The surface this binder covers is a mostly greasy strand face on an SRPBCC domain-containing protein from Xylaria. Leucines, phenylalanines and an isoleucine supply most of the contact area, with a glycine-rich stretch at one side and a short helix, also carrying leucines, at another. A few polar and charged groups (a serine, a lysine, a glutamate and a histidine) interrupt it. The binder is an 87-residue helical minibinder. No protein described here was made or tested: the structures are models, and every effect on binding is a prediction.

Target sequence: MVSASATIEIARSPAQVRHVFIDFARFHEWCQGPVKAVQTLAPEGRIDIGDKVKVAFGGGISVTAEITENSPAEFRWRASLPGLLKAEHSFQFEESKVTPGSTTFVNSESFTGFLSLLSSGSHDGSSPGFEKFNQSLKQRAERLEES
Starting binder sequence: SKLEEIKKKMYDAFQRLVEIAKKRGEVPQNVKPEEEVVMYFIVRLPDYVAESLLKKYKDSPEAMKIIKEMFKLKKEFKKEVEKEESQ

The predicted pose of the binder on its target:
Amino acid sequence: MVSASATIEIARSPAQVRHVFIDFARFHEWCQGPVKAVQTLAPEGRIDIGDKVKVAFGGGISVTAEITENSPAEFRWRASLPGLLKAEHSFQFEESKVTPGSTTFVNSESFTGFLSLLSSGSHDGSSPGFEKFNQSLKQRAERLEES
Amino acid sequence: SKLEEIKKKMYDAFQRLVEIAKKRGEVPQNVKPEEEVVMYFIVRLPDYVAESLLKKYKDSPEAMKIIKEMFKLKKEFKKEVEKEESQ
């Protein structure tokens, strides 16, 4: 299994951070890093498990992914190359153990498939793009409070 | 466009590597990857995957050449995207 992840502390509750994240229509206002847009494909913008989203990246790269988790603590999607590779991209809104009332936000992606590559074992790598995304989410969430 | 040209070359290189993997019994014979999804994975895989692939295929000059070509094209792709995003 190959994975990449980045974690950040955000000075807002998990519900507040999640609320910012799932408001995909407003991604263009704050989002930085590899994910440029998330487009809901289900009627009325539904985002239930099993629904599809189109995830856009720079350079004209996009993928249609299936939502595999949508809970207060986690939003997750999966993209597949059947018979070759599968990617699960997870966004976790955990209560911070460092600062009560804050969020530990985990942005991670794991890859499975392509047997010889996967048998190389677990390999965690830092991801500058995920760090950039996390920082932009932090800045947005911490700014939205009315003063 | 230049981005589309790079993407086509990356896709072609990936397909050649998959054929080598099929011959080695590492991948099912009937896989037919769609270009859009292949591009997503190539762009999204961590850069250290290149080193792992080169180690795994060190006894195949053909595979080594393909892997090096793929990651050279990935670098060119990222550079071209940055150029377009910087205006």

In the starting model, binder helix 2 ran through the middle of the interface. Its Phe41 packed against target residues from Ala79 to Phe111, Tyr40 hydrogen-bonded to target Glu109, and Arg44 formed a salt bridge with the same glutamate. Around this core, binder Phe14 and Val27 met target Leu84, Phe77 met Gly59 and Ile61, and Glu85 paired with Lys36. Each variant below was built on the working design of the moment, which at first was this starting binder.

**Trial 1: E26D + L45P + E85D**

When E26D + L45P + E85D was applied, contact with the target was predicted to weaken, so the working design stayed as it was. Leu45, in the loop after helix 2, had packed on target Phe111; Pro45 made only a slight contact with Leu115. Asp85 kept the salt bridge to Lys36, and Asp26 gained only marginal contacts. The smaller proline side chain probably filled the site by Phe111 less well, though the three substitutions were not separated.

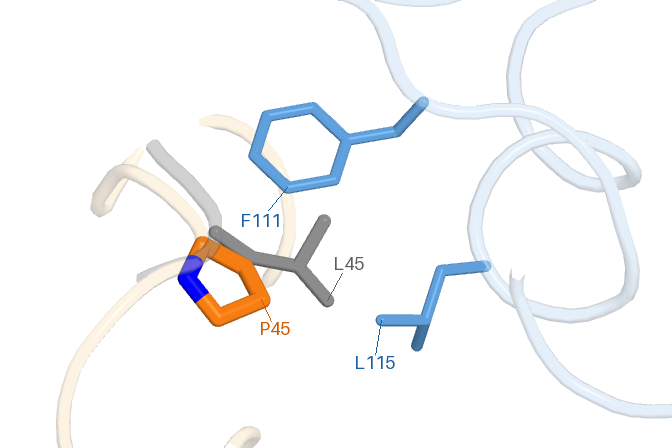
L45P in close-up, with the old side chain in gray, the new one in orange, and target residues Phe111 and Leu115 in blue. Each close-up shows one of several predicted models, with close polar atoms joined by dashes; the text follows the consensus of the predictions, so the two can differ.

**Trial 2: A21S + L53I**

The A21S + L53I variant was predicted to spare affinity for the target, and it was not carried forward. Ser21, on helix 1, still touched target Phe114 as Ala21 had. On helix 3, Ile53 picked up target Leu117, as did neighboring Lys56. Leucine and isoleucine are similar in size and greasiness, which may be why so little changed.

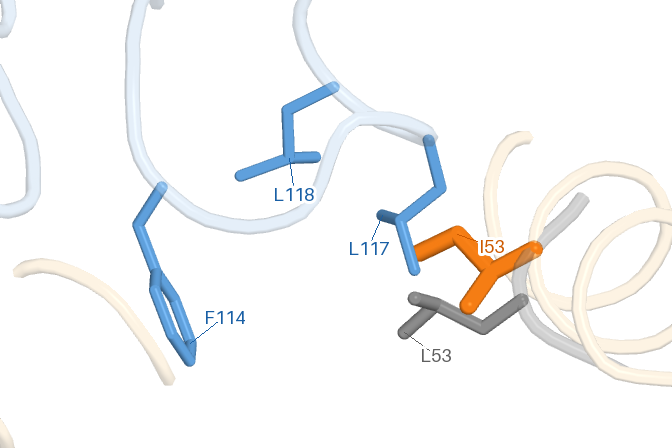
L53I in close-up, with target residues Phe114, Leu117 and Leu118.

**Trial 3: E26D + M39K + F41Y**

In the E26D + M39K + F41Y variant, the bond with the target was predicted to be weaker than in the working design, which was kept. Phe41 had packed against seven target residues, among them Leu81, Leu85 and Phe111; Tyr41 kept none of them and met only Leu115. Lys39 still lay against Ile61, as Met39 had, while Glu36 lost its hydrogen bond to Ser62. A likely factor is the polar hydroxyl that tyrosine brought to a greasy site, but a charged lysine arrived on the same helix at the same time.

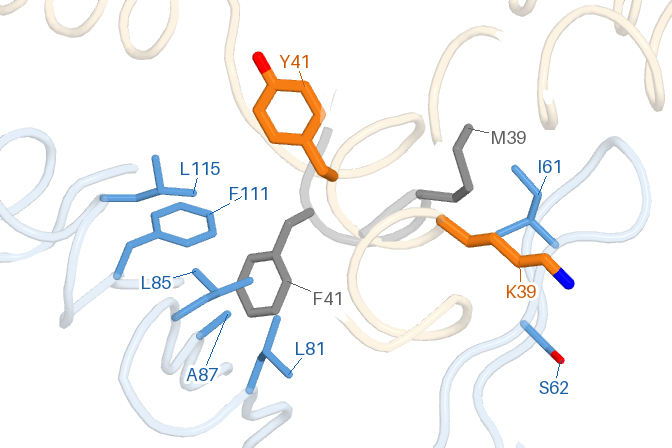
F41Y and M39K in close-up, with target residues Ile61, Ser62, Leu81, Leu85, Ala87, Phe111 and Leu115.

**Trial 4: E26D + R44F + Y48E**

When E26D + R44F + Y48E was modeled, the complex with the target was predicted to be stabilized, and this variant became the working design. Arg44, near the end of helix 2, had packed on Pro34, Phe57, Phe111 and Phe130 and paired with Glu109. Phe44 gave up that salt bridge and kept Pro34 and Phe57. On helix 3, Tyr48 had touched Val2 and His123 and hydrogen-bonded to both His123 and the backbone of Ser3; Glu48 only grazed His123. An aromatic side chain does suit Pro34 and Phe57, but the contact list got shorter, so it does not account for the gain.

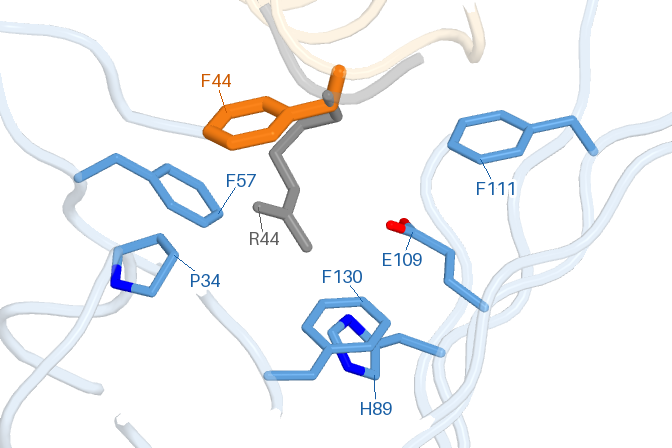
R44F in close-up, with target residues Pro34, Phe57, His89, Glu109, Phe111 and Phe130.

**Trial 5: K7R + A21M + V37A**

Under the K7R + A21M + V37A variant, interaction with the target was expected to be unaffected, and the working design did not change. Arg7, on helix 1, hydrogen-bonded to the backbone of Gly59 where Lys7 had used that of Gly60. Met21 packed more fully on Phe114. Ala37, on helix 2, lost Val63 but held Leu81. Position 7 kept its positive charge, which probably helped preserve its role.

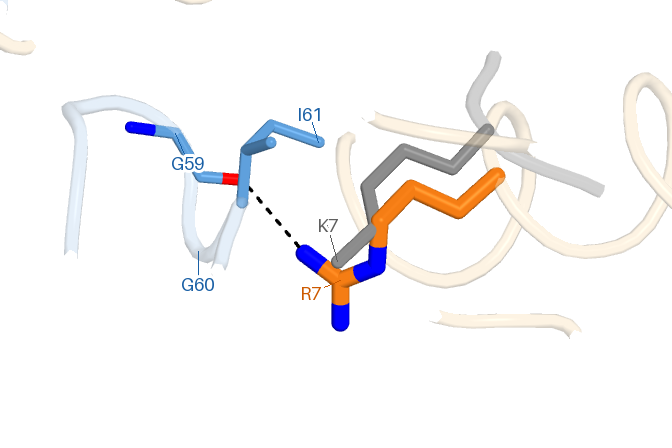
K7R in close-up, with target residues Gly59, Gly60 and Ile61.

**Trial 6: V27I + V37A**

When V27I + V37A was applied, contact with the target was predicted to strengthen, and the variant was adopted as the working design. Ile27, in the loop after helix 1, packed on Leu84 and Phe114 just as Val27 had. Ala37 again gave up Val63 and kept Leu81, while Met39 settled against Ile61. Isoleucine's extra bulk may have filled the greasy site a little better. V37A had also been part of the preceding, neutral variant, but neither substitution was tried alone.

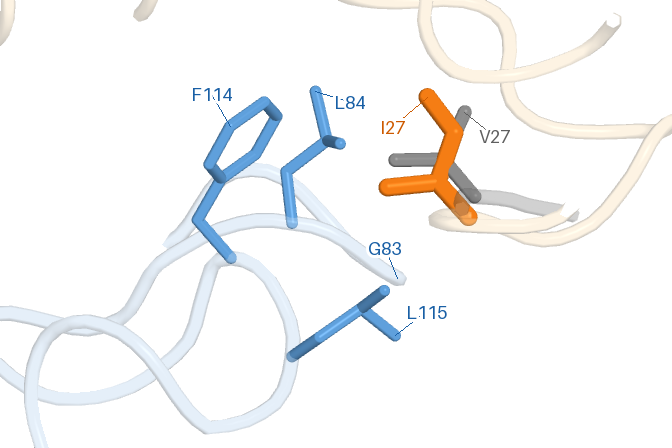
V27I in close-up, with target residues Gly83, Leu84, Phe114 and Leu115.

**Trial 7: A37F + F41Q + L53V**

The A37F + F41Q + L53V variant was predicted to compromise affinity for the target severely, and it was dropped. Phe37 reached five target residues, including Val63, Leu81 and Leu85, where Ala37 had touched only Leu81. Gln41, however, kept none of Phe41's broad contacts and met just Leu115. Val53 exchanged Phe114 and Leu117 for Leu118, and the whole binder shifted on the target. Polar glutamine was probably a poor substitute for phenylalanine among leucines, though the bulky Phe37 may have contributed to the shift.

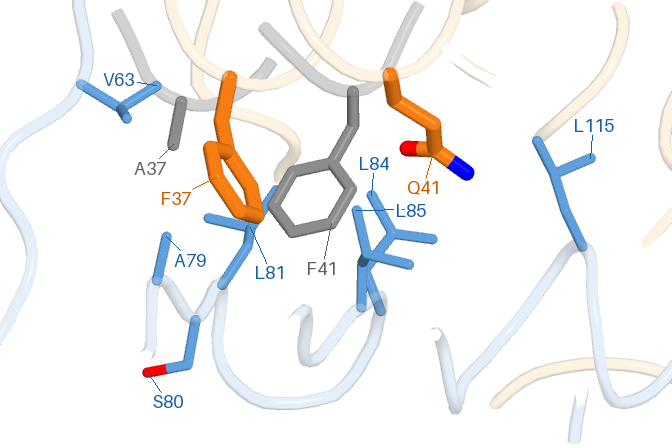
F41Q and A37F in close-up, with target residues Val63, Ala79, Ser80, Leu81, Leu84, Leu85 and Leu115.

**Trial 8: Y11F + M39L + I66L**

In the Y11F + M39L + I66L variant, the bond with the target was predicted to be stronger than in the working design, which it replaced. Leu39, on helix 2, packed on Ile61 as Met39 had. Positions 11 and 66, on helices 1 and 4, touched nothing on the target before or after. The contacts therefore do not explain the improvement; it could as easily come from within the binder as from position 39.

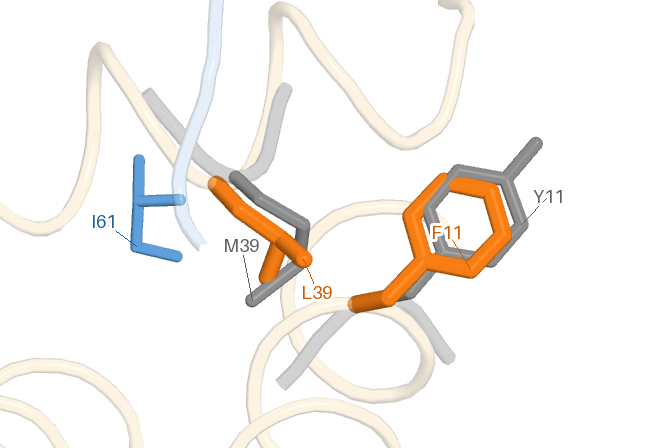
M39L and Y11F in close-up, with target residue Ile61.

**Trial 9: K7R + A21M + K65R**

When K7R + A21M + K65R was modeled, the complex with the target was predicted to be unaffected, and the variant was not kept. Arg7 retained the hydrogen bond to the backbone of Gly59 and the packing on Ile61, and added Gly60. Met21 lost Ala21's faint touch on Phe114, and position 65, on helix 4, faced away from the target throughout. Swapping one positive side chain for another probably changed little at either lysine.

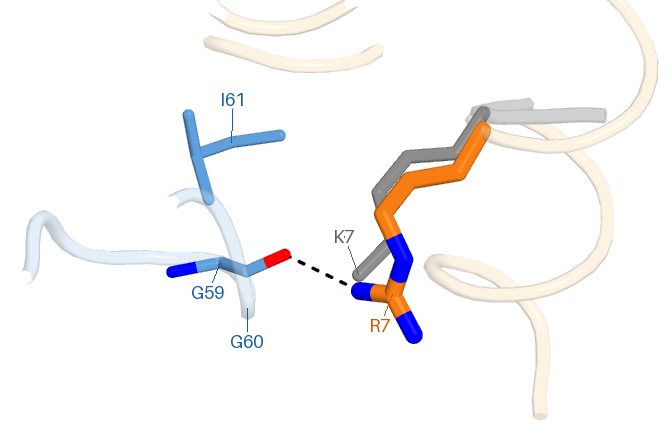
K7R in close-up, with target residues Gly59, Gly60 and Ile61.

**Trial 10: K56Y + K74R**

Under the K56Y + K74R variant, interaction with the target was again expected to be unaffected, so the working design stood. Lys56, on helix 3, had packed on Leu117; Tyr56 only brushed it. Position 74, on helix 4, had no target contact with either side chain. The site at position 56 seems to lie at the margin of the interface, where a weakened contact costs little.

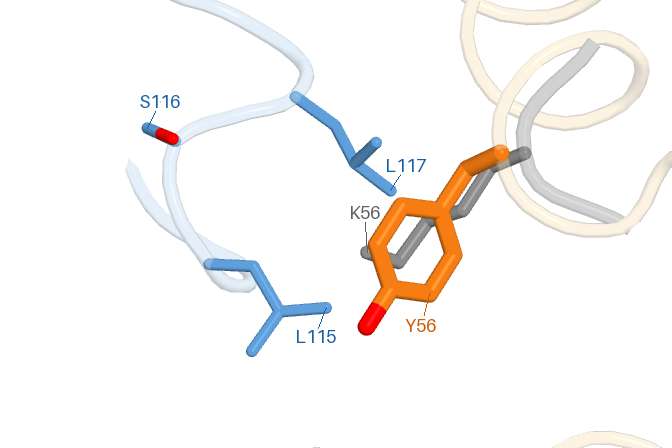
K56Y in close-up, with target residues Leu115, Ser116 and Leu117.

**Trial 11: N30S + K58R + E80Q**

When N30S + K58R + E80Q was applied, contact with the target was predicted to persist unchanged, and nothing was carried forward. Positions 30 and 58 sit in loops and position 80 on helix 4. None touched the target before or after, which fits the flat result.

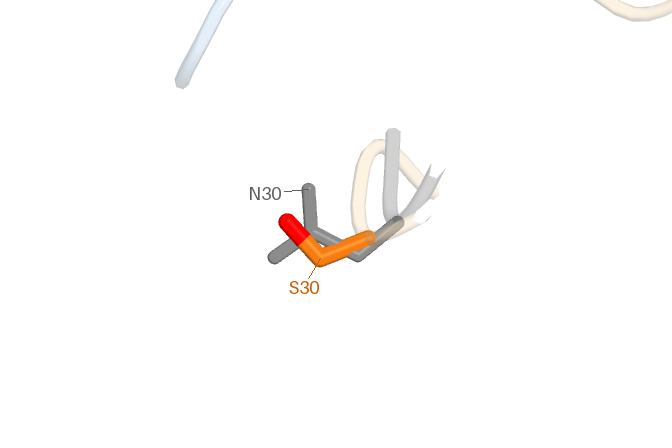
N30S in close-up, with no target residue near enough to be drawn.

**Trial 12: A21M + P61E**

The A21M + P61E variant was predicted to spare affinity for the target, and the working design was retained. Met21 packed on Phe114 more firmly than Ala21 did, while position 61, on helix 4, made no target contact either way. The added contact at position 21 brought no predicted benefit.

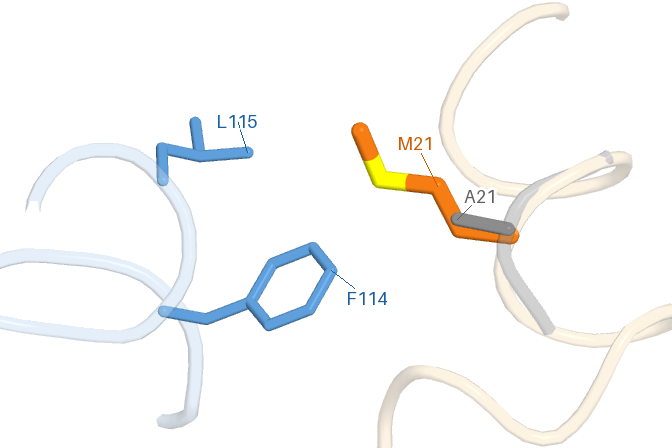
A21M in close-up, with target residues Phe114 and Leu115.

**Trial 13: F14I + L45F**

In the F14I + L45F variant, the bond with the target was predicted to be far weaker than in the working design, which remained in place. Phe14, on helix 1, had packed on Leu84, and Leu45 on Phe111. With both changed, the model no longer placed the binder reliably, so the new contacts cannot be read. Both replacements were greasy, so loss of hydrophobic character is not the explanation; a mismatch in size or shape is possible.

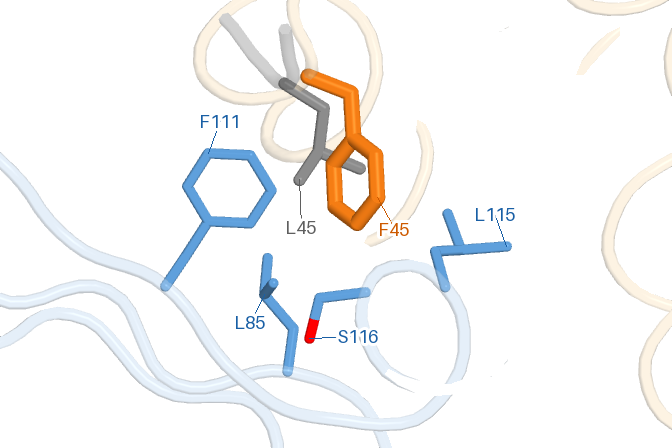
L45F in close-up, with target residues Leu85, Phe111, Leu115 and Ser116.

**Trial 14: I27L + F44E + E48D**

When I27L + F44E + E48D was modeled, the complex with the target was predicted to be destabilized, and the variant was set aside. Leu27 held both of Ile27's contacts, Leu84 and Phe114. Asp48 still packed on His123 but lost the hydrogen bond. Glu44 dropped Pro34, kept Phe57 and came close to target Glu109. Two negative charges so near each other probably repel, which makes F44E the likeliest cause, though not a proven one.

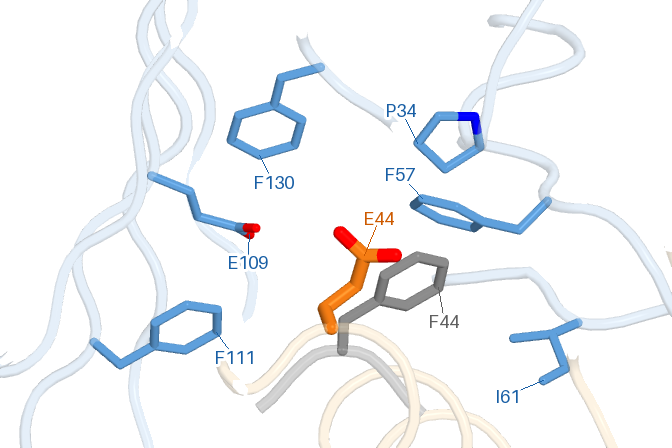
F44E in close-up, with target residues Pro34, Phe57, Ile61, Glu109, Phe111 and Phe130.

**Trial 15: F14Q + Y40R + E48A**

Under the F14Q + Y40R + E48A variant, interaction with the target was predicted to be strongly disfavored, and the working design was kept. Gln14 lost Leu84 altogether. Arg40 gave up Phe57 and the hydrogen bond to Glu109, resting on Ser62 and Val63 instead, and Ala48 barely reached His123. Losing two aromatic side chains from a greasy interface probably hurt, but the share owed to each substitution is unknown.

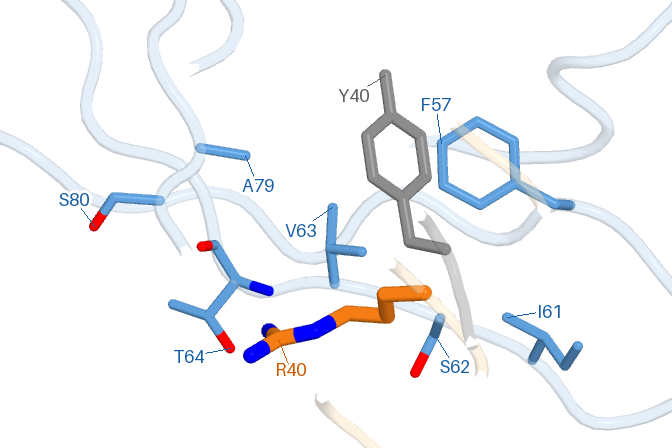
Y40R in close-up, with target residues Phe57, Ile61, Ser62, Val63, Thr64, Ala79 and Ser80.

**Trial 16: A21V + E34L + Y40H**

When A21V + E34L + Y40H was applied, contact with the target was predicted to weaken greatly, and the variant was rejected. His40 still packed on Phe57 and Val63 but lost the hydrogen bond to Glu109. Val21 gained packing on Phe114, while Leu34, in the loop before helix 2, lost Glu34's slight touch on Leu81. The missing hydrogen bond is a plausible contributor, though it seems a small change for so large a drop.

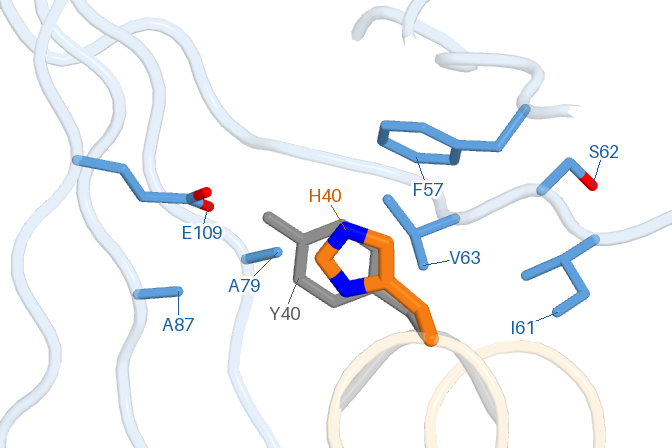
Y40H in close-up, with target residues Phe57, Ile61, Ser62, Val63, Ala79, Ala87 and Glu109.

**The final design and what this target wants**

The best design overall was the Y11F + M39L + I66L variant, which also carried E26D, R44F, Y48E, V27I and V37A. It was predicted to bind far better than the starting binder.

Final binder sequence: SKLEEIKKKMFDAFQRLVEIAKKRGDIPQNVKPEEEAVLYFIVFLPDEVAESLLKKYKDSPEAMKLIKEMFKLKKEFKKEVEKEESQ

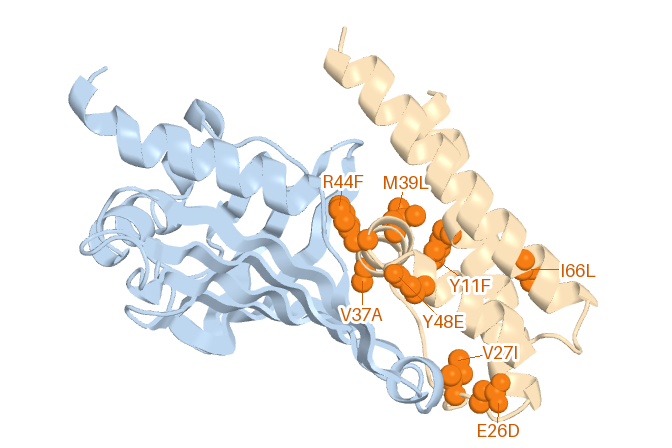
The whole final complex, with the target in pale blue, the binder in pale orange, and side chains that differ from the start as orange spheres.

The predictions favor a greasy, well-fitted helix 2. Position 41 calls for phenylalanine: both variants with a more polar side chain there lost its broad packing and fared worse. Position 40 appears to want tyrosine, which pairs an aromatic ring with a hydrogen bond to target Glu109; arginine and histidine both appeared in much weaker variants. At position 44, phenylalanine against Pro34 and Phe57 is favored over glutamate, which sits too near Glu109. Leucine served well at 39, facing Ile61, and small alanine at 37, facing Leu81.

Around that helix, the predictions favor keeping Phe14 against Leu84, Ile27 against Leu84 and Phe114, and Leu45 against Phe111. Neither proline nor phenylalanine at 45 appeared in a successful variant. A positive side chain at 7 suits the glycine stretch, and lysine and arginine seem interchangeable there. Glutamate at 48 can hydrogen-bond to His123, and an acid at 85 can pair with Lys36.

Positions 21 and 56 look tolerant, though valine at 21 was tested only within a poor variant. What to avoid is polar or charged replacements in the greasy core, and negative charge beside Glu109. Because substitutions always came in groups, these preferences are best treated as strong hints and tested one at a time.